The target is an alpha/beta hydrolase family protein from Tenacibaculum: MKNNEKRKLIILSDLWGNKEIDWIYGYVSELRNKFEIVFYDVRELASIDTSKEEEESIHKEFLSGGIERAIERLKLEELTKDSILLGFSIGGTIGWKYAIETGLVAKLICISSTRLRYEKVKPSCEIDLYFGNKDTYAPDEKWFEELAINKITLEGGHTIYKKESFSKFISFQLLQ

The starting binder is a nanobody (VHH): EVQLVESGGGLVQAGGSLRLSCVASGITSSRNRLAWYRQPPGNERDWVATIYLGTTEYADSVKGRFTVSRDNAKNTLYLQMNSLEPEDTATYYCWDNRRLIWGQGTLVTVSS

Folding the sequences together gives this model.
């Protein structure tokens, strides 16, 4: 058994998966010493054709069964209790549902996550939700109130998580 | 801690062949996307080849000359390099997408 000193950190990509993913190393370089990092390209989890290059086409694939396939694949791949999950955009949505269905996540961090406004129950774990103040996918204030979840809002748009200042901020929060 | 260790680099004449190996300290599977990158002296790191679910992809500059493969029983990724050219001179790195880790690199020098 690998030692218990490093908690697993599951990272779920945005809709683009492995494409132009250099920004992920702003998180990884800070967090690797503390956490055992396991990364998933959500298109691969969902068995979505990775040759697709148009956002609308990829998004339609996620909406037409891709999200569900990704959750089911993740459940087969990740069985560790008390993991931390960091998800970007649709990856946070997948992580949210995975956390509800498995109960294996101790802390869920969703950044710029889409489609959360349709969720009526929350995972039982600690939850941090981050949105840029210009991100139009953020649920309205009533949703946050009804689920008793605090939203953390920062200056920026939907892709705020790709900025180095943001990755340093998130990493600092996780290292506390 | 999972590590990737490249080996098999060295000096080779143009037209020659070389086989690189990358051994992972942890278990790999066909669902781990594994890749080779290279960094020519004084330049940025460039993608070379990827293997995922038995499917391989190659940069245009190496198609037909390089072959990537894996042996999951040995947790090893290979790069067979044939018809080497001086432009292939670089430090070659392996990359594990599941773990977001890079190896330390192995130097390949192709002399004219």
């Amino acid at each position: 058994m690998k030692n218990n000193e490093k908690r697993k950190l599951i990272i779920l990509s945005d809709l683009w998966g492995n494409k132009e993913i250099d920004w992920i190393y702003g998180y990884v370089s800070e967090l690797r010493n503390k956490f055992e990092i396991v990364f998933y390209d959500v298109r691969e989890l969902a068995s979505i054709d990775t040759s697709k290059e148009e956002e609308e086409s990829i998004h339609k694939e996620f909406l037409s069964g891709g999200i569900e396939r990704a959750i089911e694949r993740l459940k087969l791949e990740e069985l560790t209790k008390d993991s931390i999950l960091l998800g970007f955009s649709i990856g946070g949505t997948i992580g949210w549902k995975y956390a509800i269905e498995t109960g294996l996540v101790a802390k869920l961090i969703c950044i710029s996550s889409t489609r959360l406004r349709y969720e009526k129950v929350k995972p039982s774990c600690e939850i941090d939700l981050y949105f840029g103040n210009k991100d139009t996918y953020a649920p309205d204030e009533k949703w946050f109130e009804e689920l008793a979840i605090n939203k953390i809002t920062l200056e920026g748009g939907h892709t705020i998580y790709k900025k180095e200042s943001f990755s340093k901020f998130i990493s600092f929060q996780l290292l506390q | 801690e999972v590590q990737l260790v490249e080996s098999g680099g060295g000096l080779v004449q143009a037209g020659g062949s070389l086989r690189l190996s990358c051994v992972a300290s942890g278990i790999t599977s066909s669902r781990n996307r594994l890749a080779w990158y290279r960094q020519p002296p004084g330049n940025e790191r460039d993608w070379v080849a990827t293997i995922y679910l038995g499917t391989t992809e190659y940069a245009d500059s190496v198609k037909g000359r390089f072959t990537v493969s894996r042996d999951n029983a040995k947790n090893t990724l290979y790069l067979q390099m044939n018809s080497l050219e001086p432009e292939d001179t670089a430090t070659y790195y392996c990359w594990d997408n599941r773990r977001l880790i890079w190896g330390q690199g192995t130097l390949v020098t192709v002399s004219s």

The site centers on a target strand, I37 to Y40. Around it lie helical residues I24, Y25, V28, R32, E44, R73 and E77, plus loop residue N18. Numbering runs sequentially along each chain, not by an antibody scheme. All structures and outcomes here are computed, with no assay behind them.

## Trial 1: R98E

Binder R98, in CDR3, rests against target V38 and Y40 and hydrogen-bonds to the F39 backbone. Were the binder to take on R98E, the predicted result would be a large loss of binding. The variant cannot be placed reliably, perhaps because an acid is unwelcome near target E77.

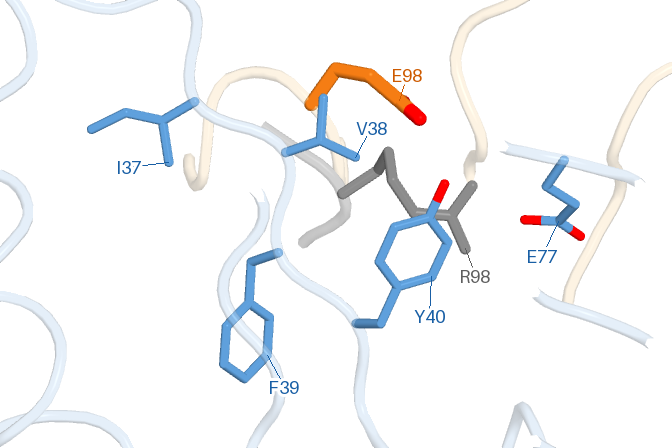
R98E beside the target's I37 to Y40 strand and E77, with the old side chain gray, the new one orange and target residues blue. Here and below, any dashes link polar atoms that lie close in one sampled model; the discussion ignores those that don't recur across predictions.

## Trial 2: R98L

This edit puts leucine in the same spot against the target strand. The modeled complex suggests that R98L loosens binding versus the starting design. Leucine keeps the packing and the backbone pairing with target F39, but loses arginine's additional hydrogen bond to that backbone. Hydrophobic contact alone seems an incomplete substitute.

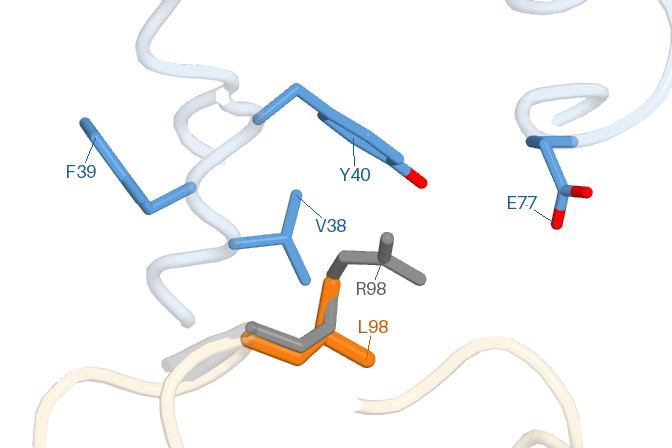
R98L with target V38, F39, Y40 and E77.

## Trial 3: Y52I

Binder Y52, in CDR2, leans on target E44. Y52I probably improves binding, going by the prediction, and becomes the current lead. Isoleucine still touches E44, while binder R98 gains a salt bridge to target E77 and binder L100 loses contact with target Y25 and V28. The smaller side chain may let the interface settle differently.

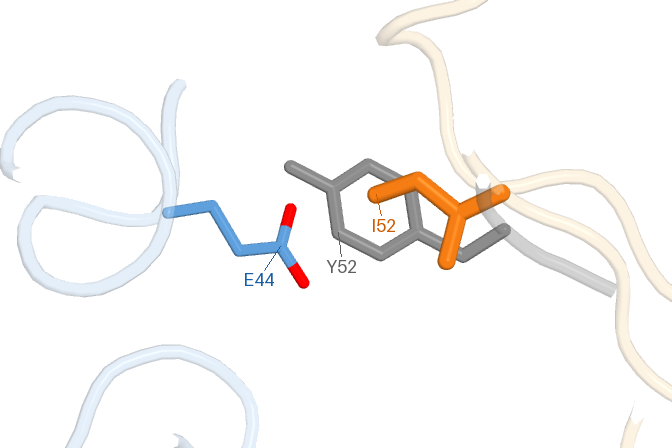
Y52I next to target E44.

## Trial 4: R99L

Binder R99, in CDR3, hydrogen-bonds through its backbone to target R32. With R99L, binding is expected to fall sharply relative to the current lead. That bond survives, but packing shifts elsewhere, with binder R31, I52 and W95 each losing contact. The local contacts don't explain the drop.

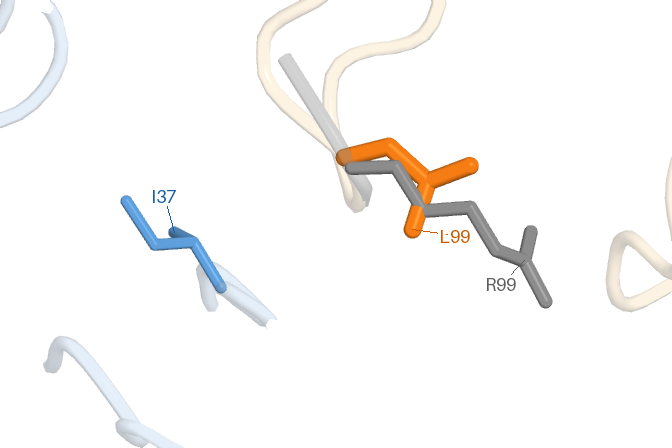
R99L near target I37.

## Trial 5: R98Y

Binder R98 now reaches target E77 as well as the strand. R98Y is predicted to leave the binder holding on far less tightly. No dependable pose emerges. Tyrosine cannot form the salt bridge, and its rigid ring may fit poorly where a flexible chain lay.

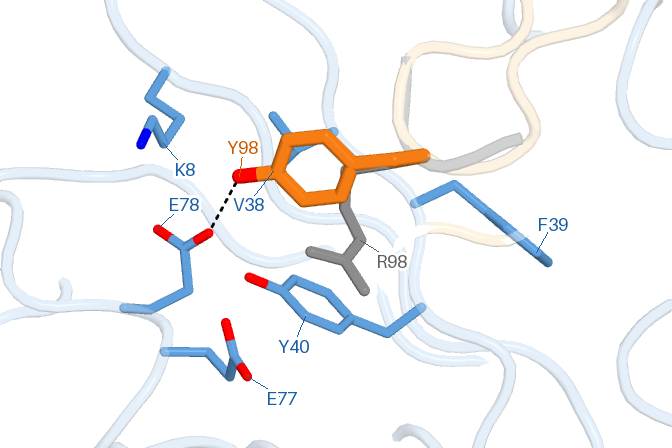
R98Y among target V38, F39, Y40 and E77.

## Trial 6: R33Q and L100Q

Binder R33, in CDR1, forms a salt bridge with target E44. Binder L100, in CDR3, nestles against target I24 and F39, with its backbone bonded to R32. Making both glutamine would bring a large predicted loss of binding. The pose becomes uncertain, and either the missing charge pair or a polar group in a hydrophobic patch could be responsible.

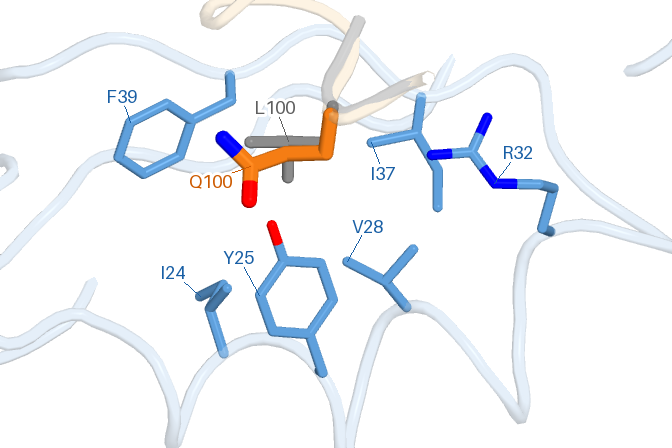
L100Q laid onto the earlier design's pose, with target I24, Y25, V28 and F39.

## Trial 7: R31V and W95Y

Binder R31, in CDR1, lies against target R73 despite their like charges, and binder W95, in CDR3, contacts target Y25. Modeling suggests that R31V with W95Y greatly loosens binding. The valine finds no lasting partner, while the tyrosine hydrogen-bonds to target N18 and binder N97 loses its own bond there. Any relief of repulsion appears outweighed, though neither edit can be singled out.

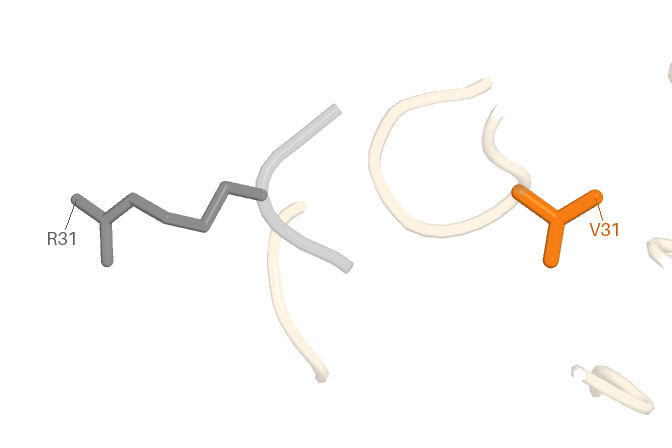
R31V, with the old binder laid onto the new pose and no target residue close enough to draw.

## Trial 8: N32A and N97G

Binder N32, in CDR1, has no consistent target contact. Binder N97, in CDR3, hydrogen-bonds to target N18 and touches F39. Together, N32A and N97G improve predicted binding, and both join Y52I in the current lead.

The alanine stays clear of the target and the glycine only grazes F39. However, binder W95 recovers a hydrogen bond to target Y25, and binder L100 again meets target Y25 and V28. Glycine may help the loop seat itself, but the alanine could also contribute.

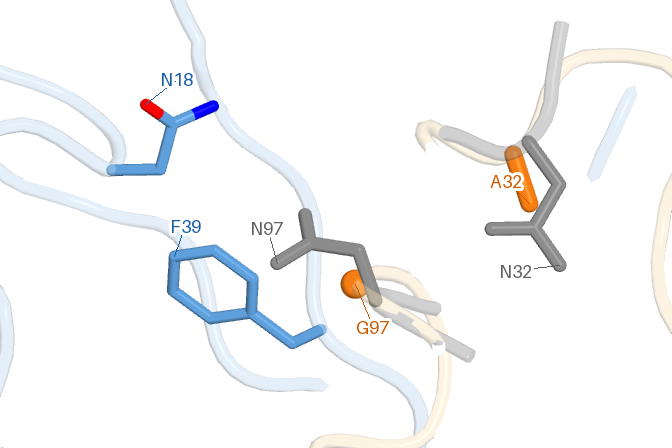
N97G and N32A, with target N18 and F39.

## Trial 9: R99L

In this new background, binder R99 still makes its backbone hydrogen bond to target R32. Once R99L is added, binding is expected to increase, and the edit is carried forward. The bond persists, and the contacts show no gain to explain the result. Since this edit fared badly in trial 4, its effect evidently depends on N32A, N97G or both, possibly through loop shape.

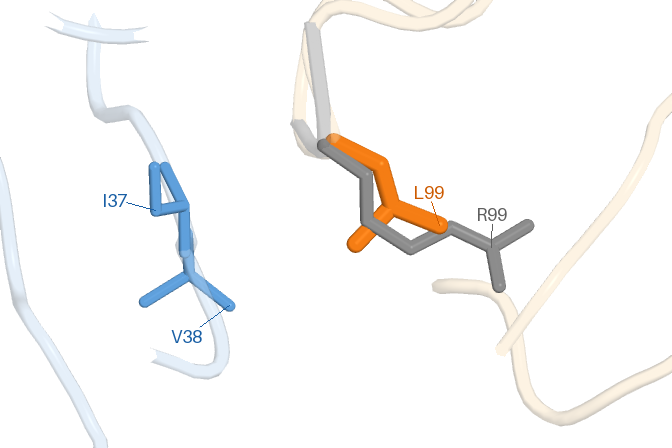
R99L near target I37 and V38.

## Trial 10: G97Y and R98W

Binder G97 skims target F39, while binder R98 engages target F39, Y40 and E77. Probably, G97Y with R98W leaves the modeled binder far more weakly bound. No reliable placement is found. Adjacent aromatic rings may crowd the strand, and tryptophan lacks arginine's charge, but these effects can't be separated.

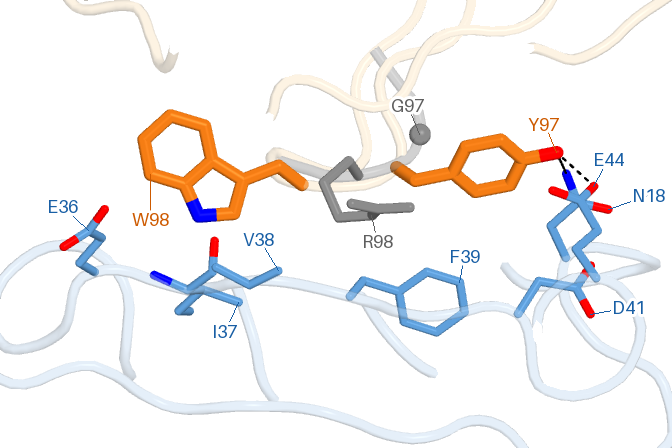
R98W and G97Y, with target N18, V38, F39 and E44.

## Trial 11: L100G

Binder L100 sits among target I24, Y25, V28 and F39, with its backbone bonded to Y25 and R32. Were it changed to glycine, the computed result would be a severe loss of binding. The complex is no longer well defined, likely because the hydrophobic patch is left unfilled and the loop is floppier.

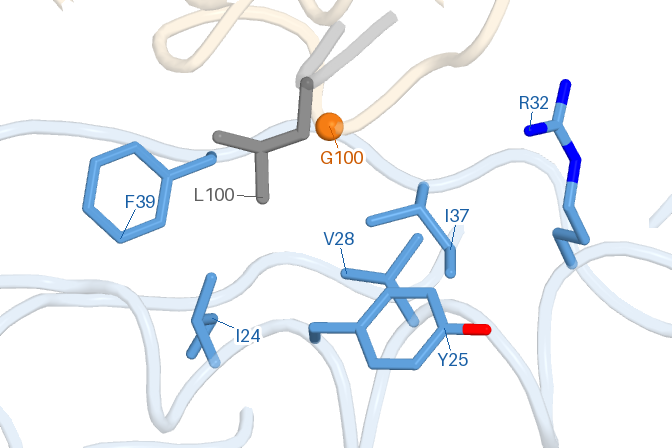
L100G amid target I24, Y25, V28, R32 and F39.

## Trial 12: L99T and L100P

Both binder leucines bond to target R32 through their backbones, and L100 also fills the hydrophobic patch. The model suggests that L99T with L100P weakens binding drastically. There is no trustworthy pose to inspect. Proline may distort this stretch of backbone, although threonine's share is unknown.

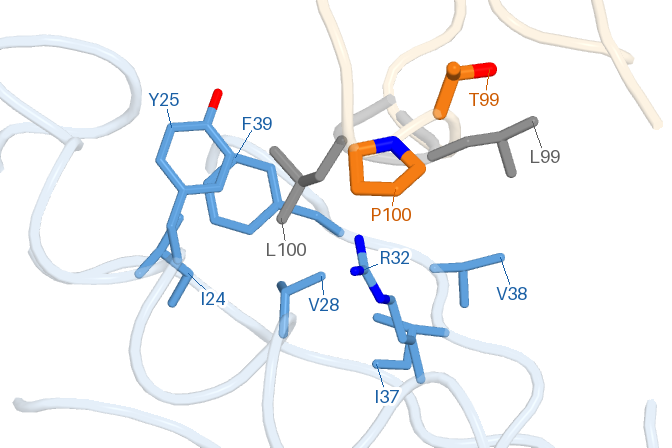
L100P and L99T, with target Y25, V28, R32 and F39.

## Trial 13: G97I

Binder G97 makes only glancing contact with target F39. G97I probably impairs binding, according to the model. Isoleucine presses against target N18 and F39, and binder R33 gains a salt bridge to target E77, while binder R31 leaves target R73. The added contacts may come at the cost of a loop shape that glycine allows.

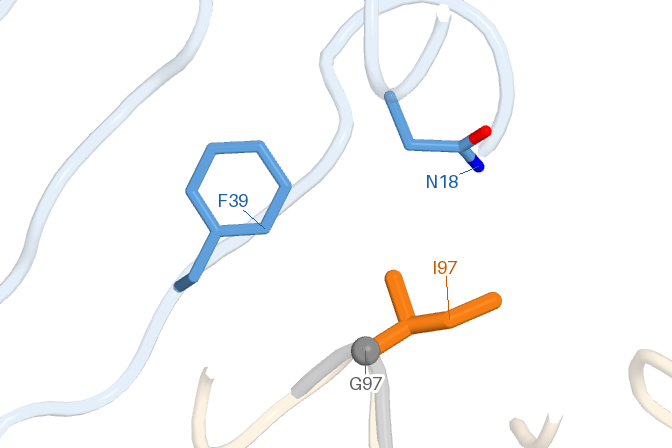
G97I beside target N18 and F39.

## Trial 14: R33L and L100I

Binder R33 pairs with target E44, and binder L100 occupies the hydrophobic patch. With R33L and L100I in place, binding is expected to decrease steeply. No clear binding mode remains. Losing the salt bridge is a plausible cause, as in trial 6, but isoleucine's different branching could matter too.

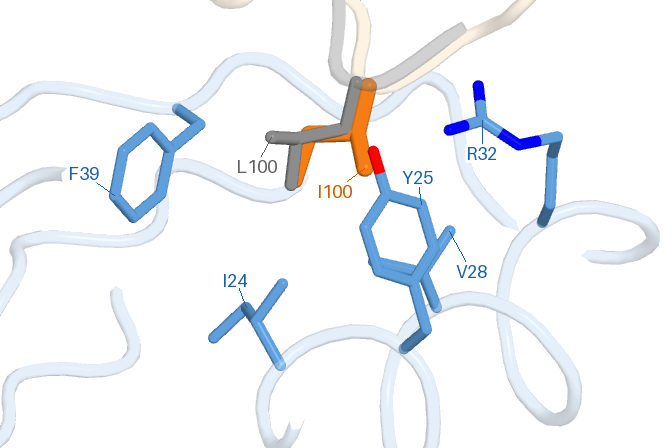
L100I laid onto the earlier design's pose, with target I24, Y25, V28 and F39.

## Trial 15: G97M

Here methionine replaces the binder glycine that brushes target F39. G97M is predicted to leave the nanobody bound much less tightly. Methionine scarcely reaches target N18 and F39, and binder R31 loses both its contact with target R73 and a salt bridge to E77. As with isoleucine, bulk here seems to disturb CDR1.

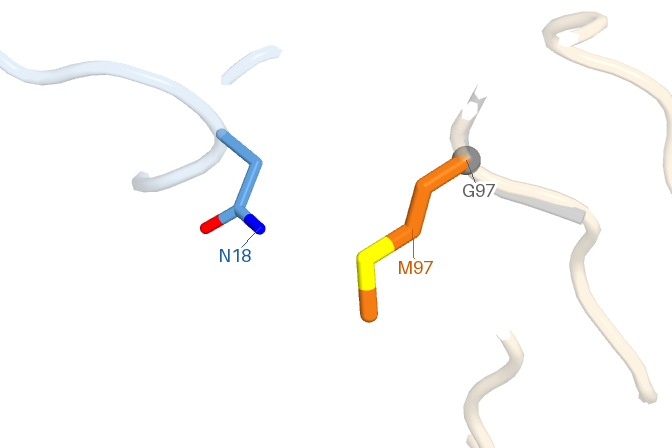
G97M near target N18.

## Trial 16: I101Y

Binder I101, in CDR3, lightly touches target Y25 and R32. Taking on I101Y would cause a large loss of predicted binding. Tyrosine lies against target R32 and hydrogen-bonds to it, but binder R31 and I52 lose their packing against target R73 and E44, respectively. The local gain may pull the other loops out of position.

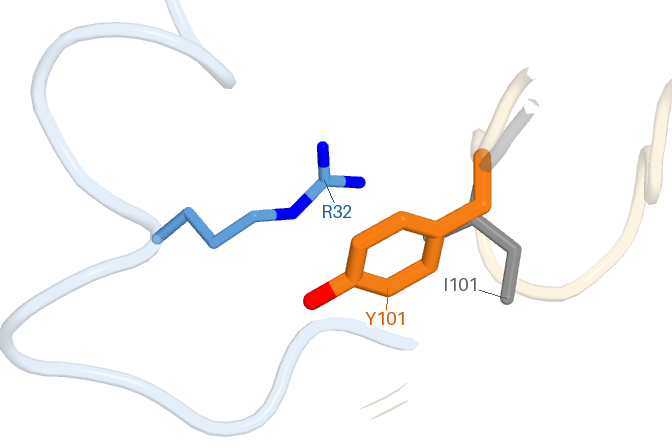
I101Y beside target R32.

## Trial 17: R98N

Binder R98 links the target's F39 backbone, Y40 and E77. The modeled complex suggests that R98N greatly loosens binding versus the current lead. Asparagine keeps the hydrogen bonds to F39, but the Y40 packing and E77 salt bridge disappear and the binder shifts. Length and charge apparently matter alongside hydrogen bonding.

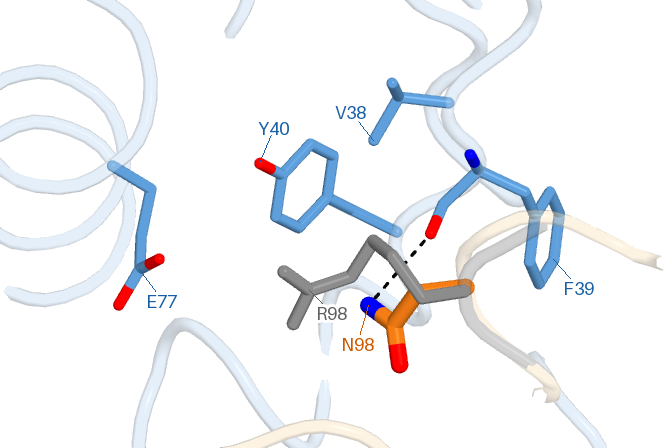
R98N with target V38, F39, Y40 and E77.

## What this target wants

The best design carries N32A, Y52I, N97G and R99L: EVQLVESGGGLVQAGGSLRLSCVASGITSSRARLAWYRQPPGNERDWVATIILGTTEYADSVKGRFTVSRDNAKNTLYLQMNSLEPEDTATYYCWDGRLLIWGQGTLVTVSS

It is predicted to bind far better than the start, and its interface is modeled with confidence.

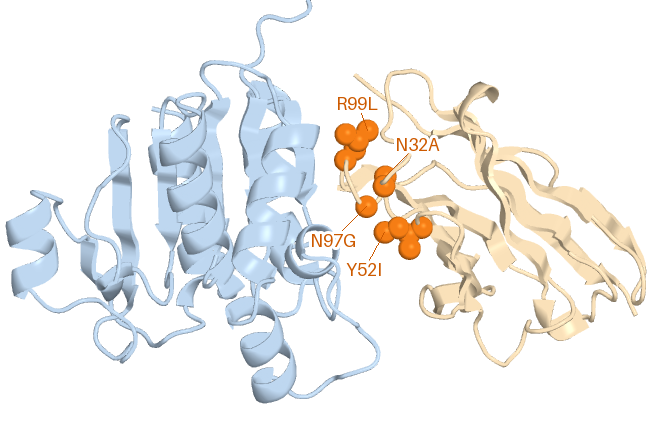
The whole final complex, with the target pale blue, the binder pale orange and side chains that differ from the start as orange spheres.

The predictions favor a CDR3 anchored by binder R98 and L100. Arginine at 98 combines hydrogen bonding to the target strand, packing against Y40 and a charge for E77, and no replacement tried matches it. Leucine at 100 suits the patch formed by target I24, Y25, V28 and F39. Around these anchors, the predictions prefer glycine to bulky residues at 97 and isoleucine to tyrosine at 101. Leucine at 99 is favored only with N32A and N97G present.

Further out, isoleucine is preferred to tyrosine at binder position 52, against target E44. Binder R31 and R33, paired with target E77 and E44, look worth keeping, as does binder W95 at target Y25, though none is tested alone. Avoid stripping the anchors or adding bulk at 97 or 101, where new local contacts tend to come with predicted losses elsewhere.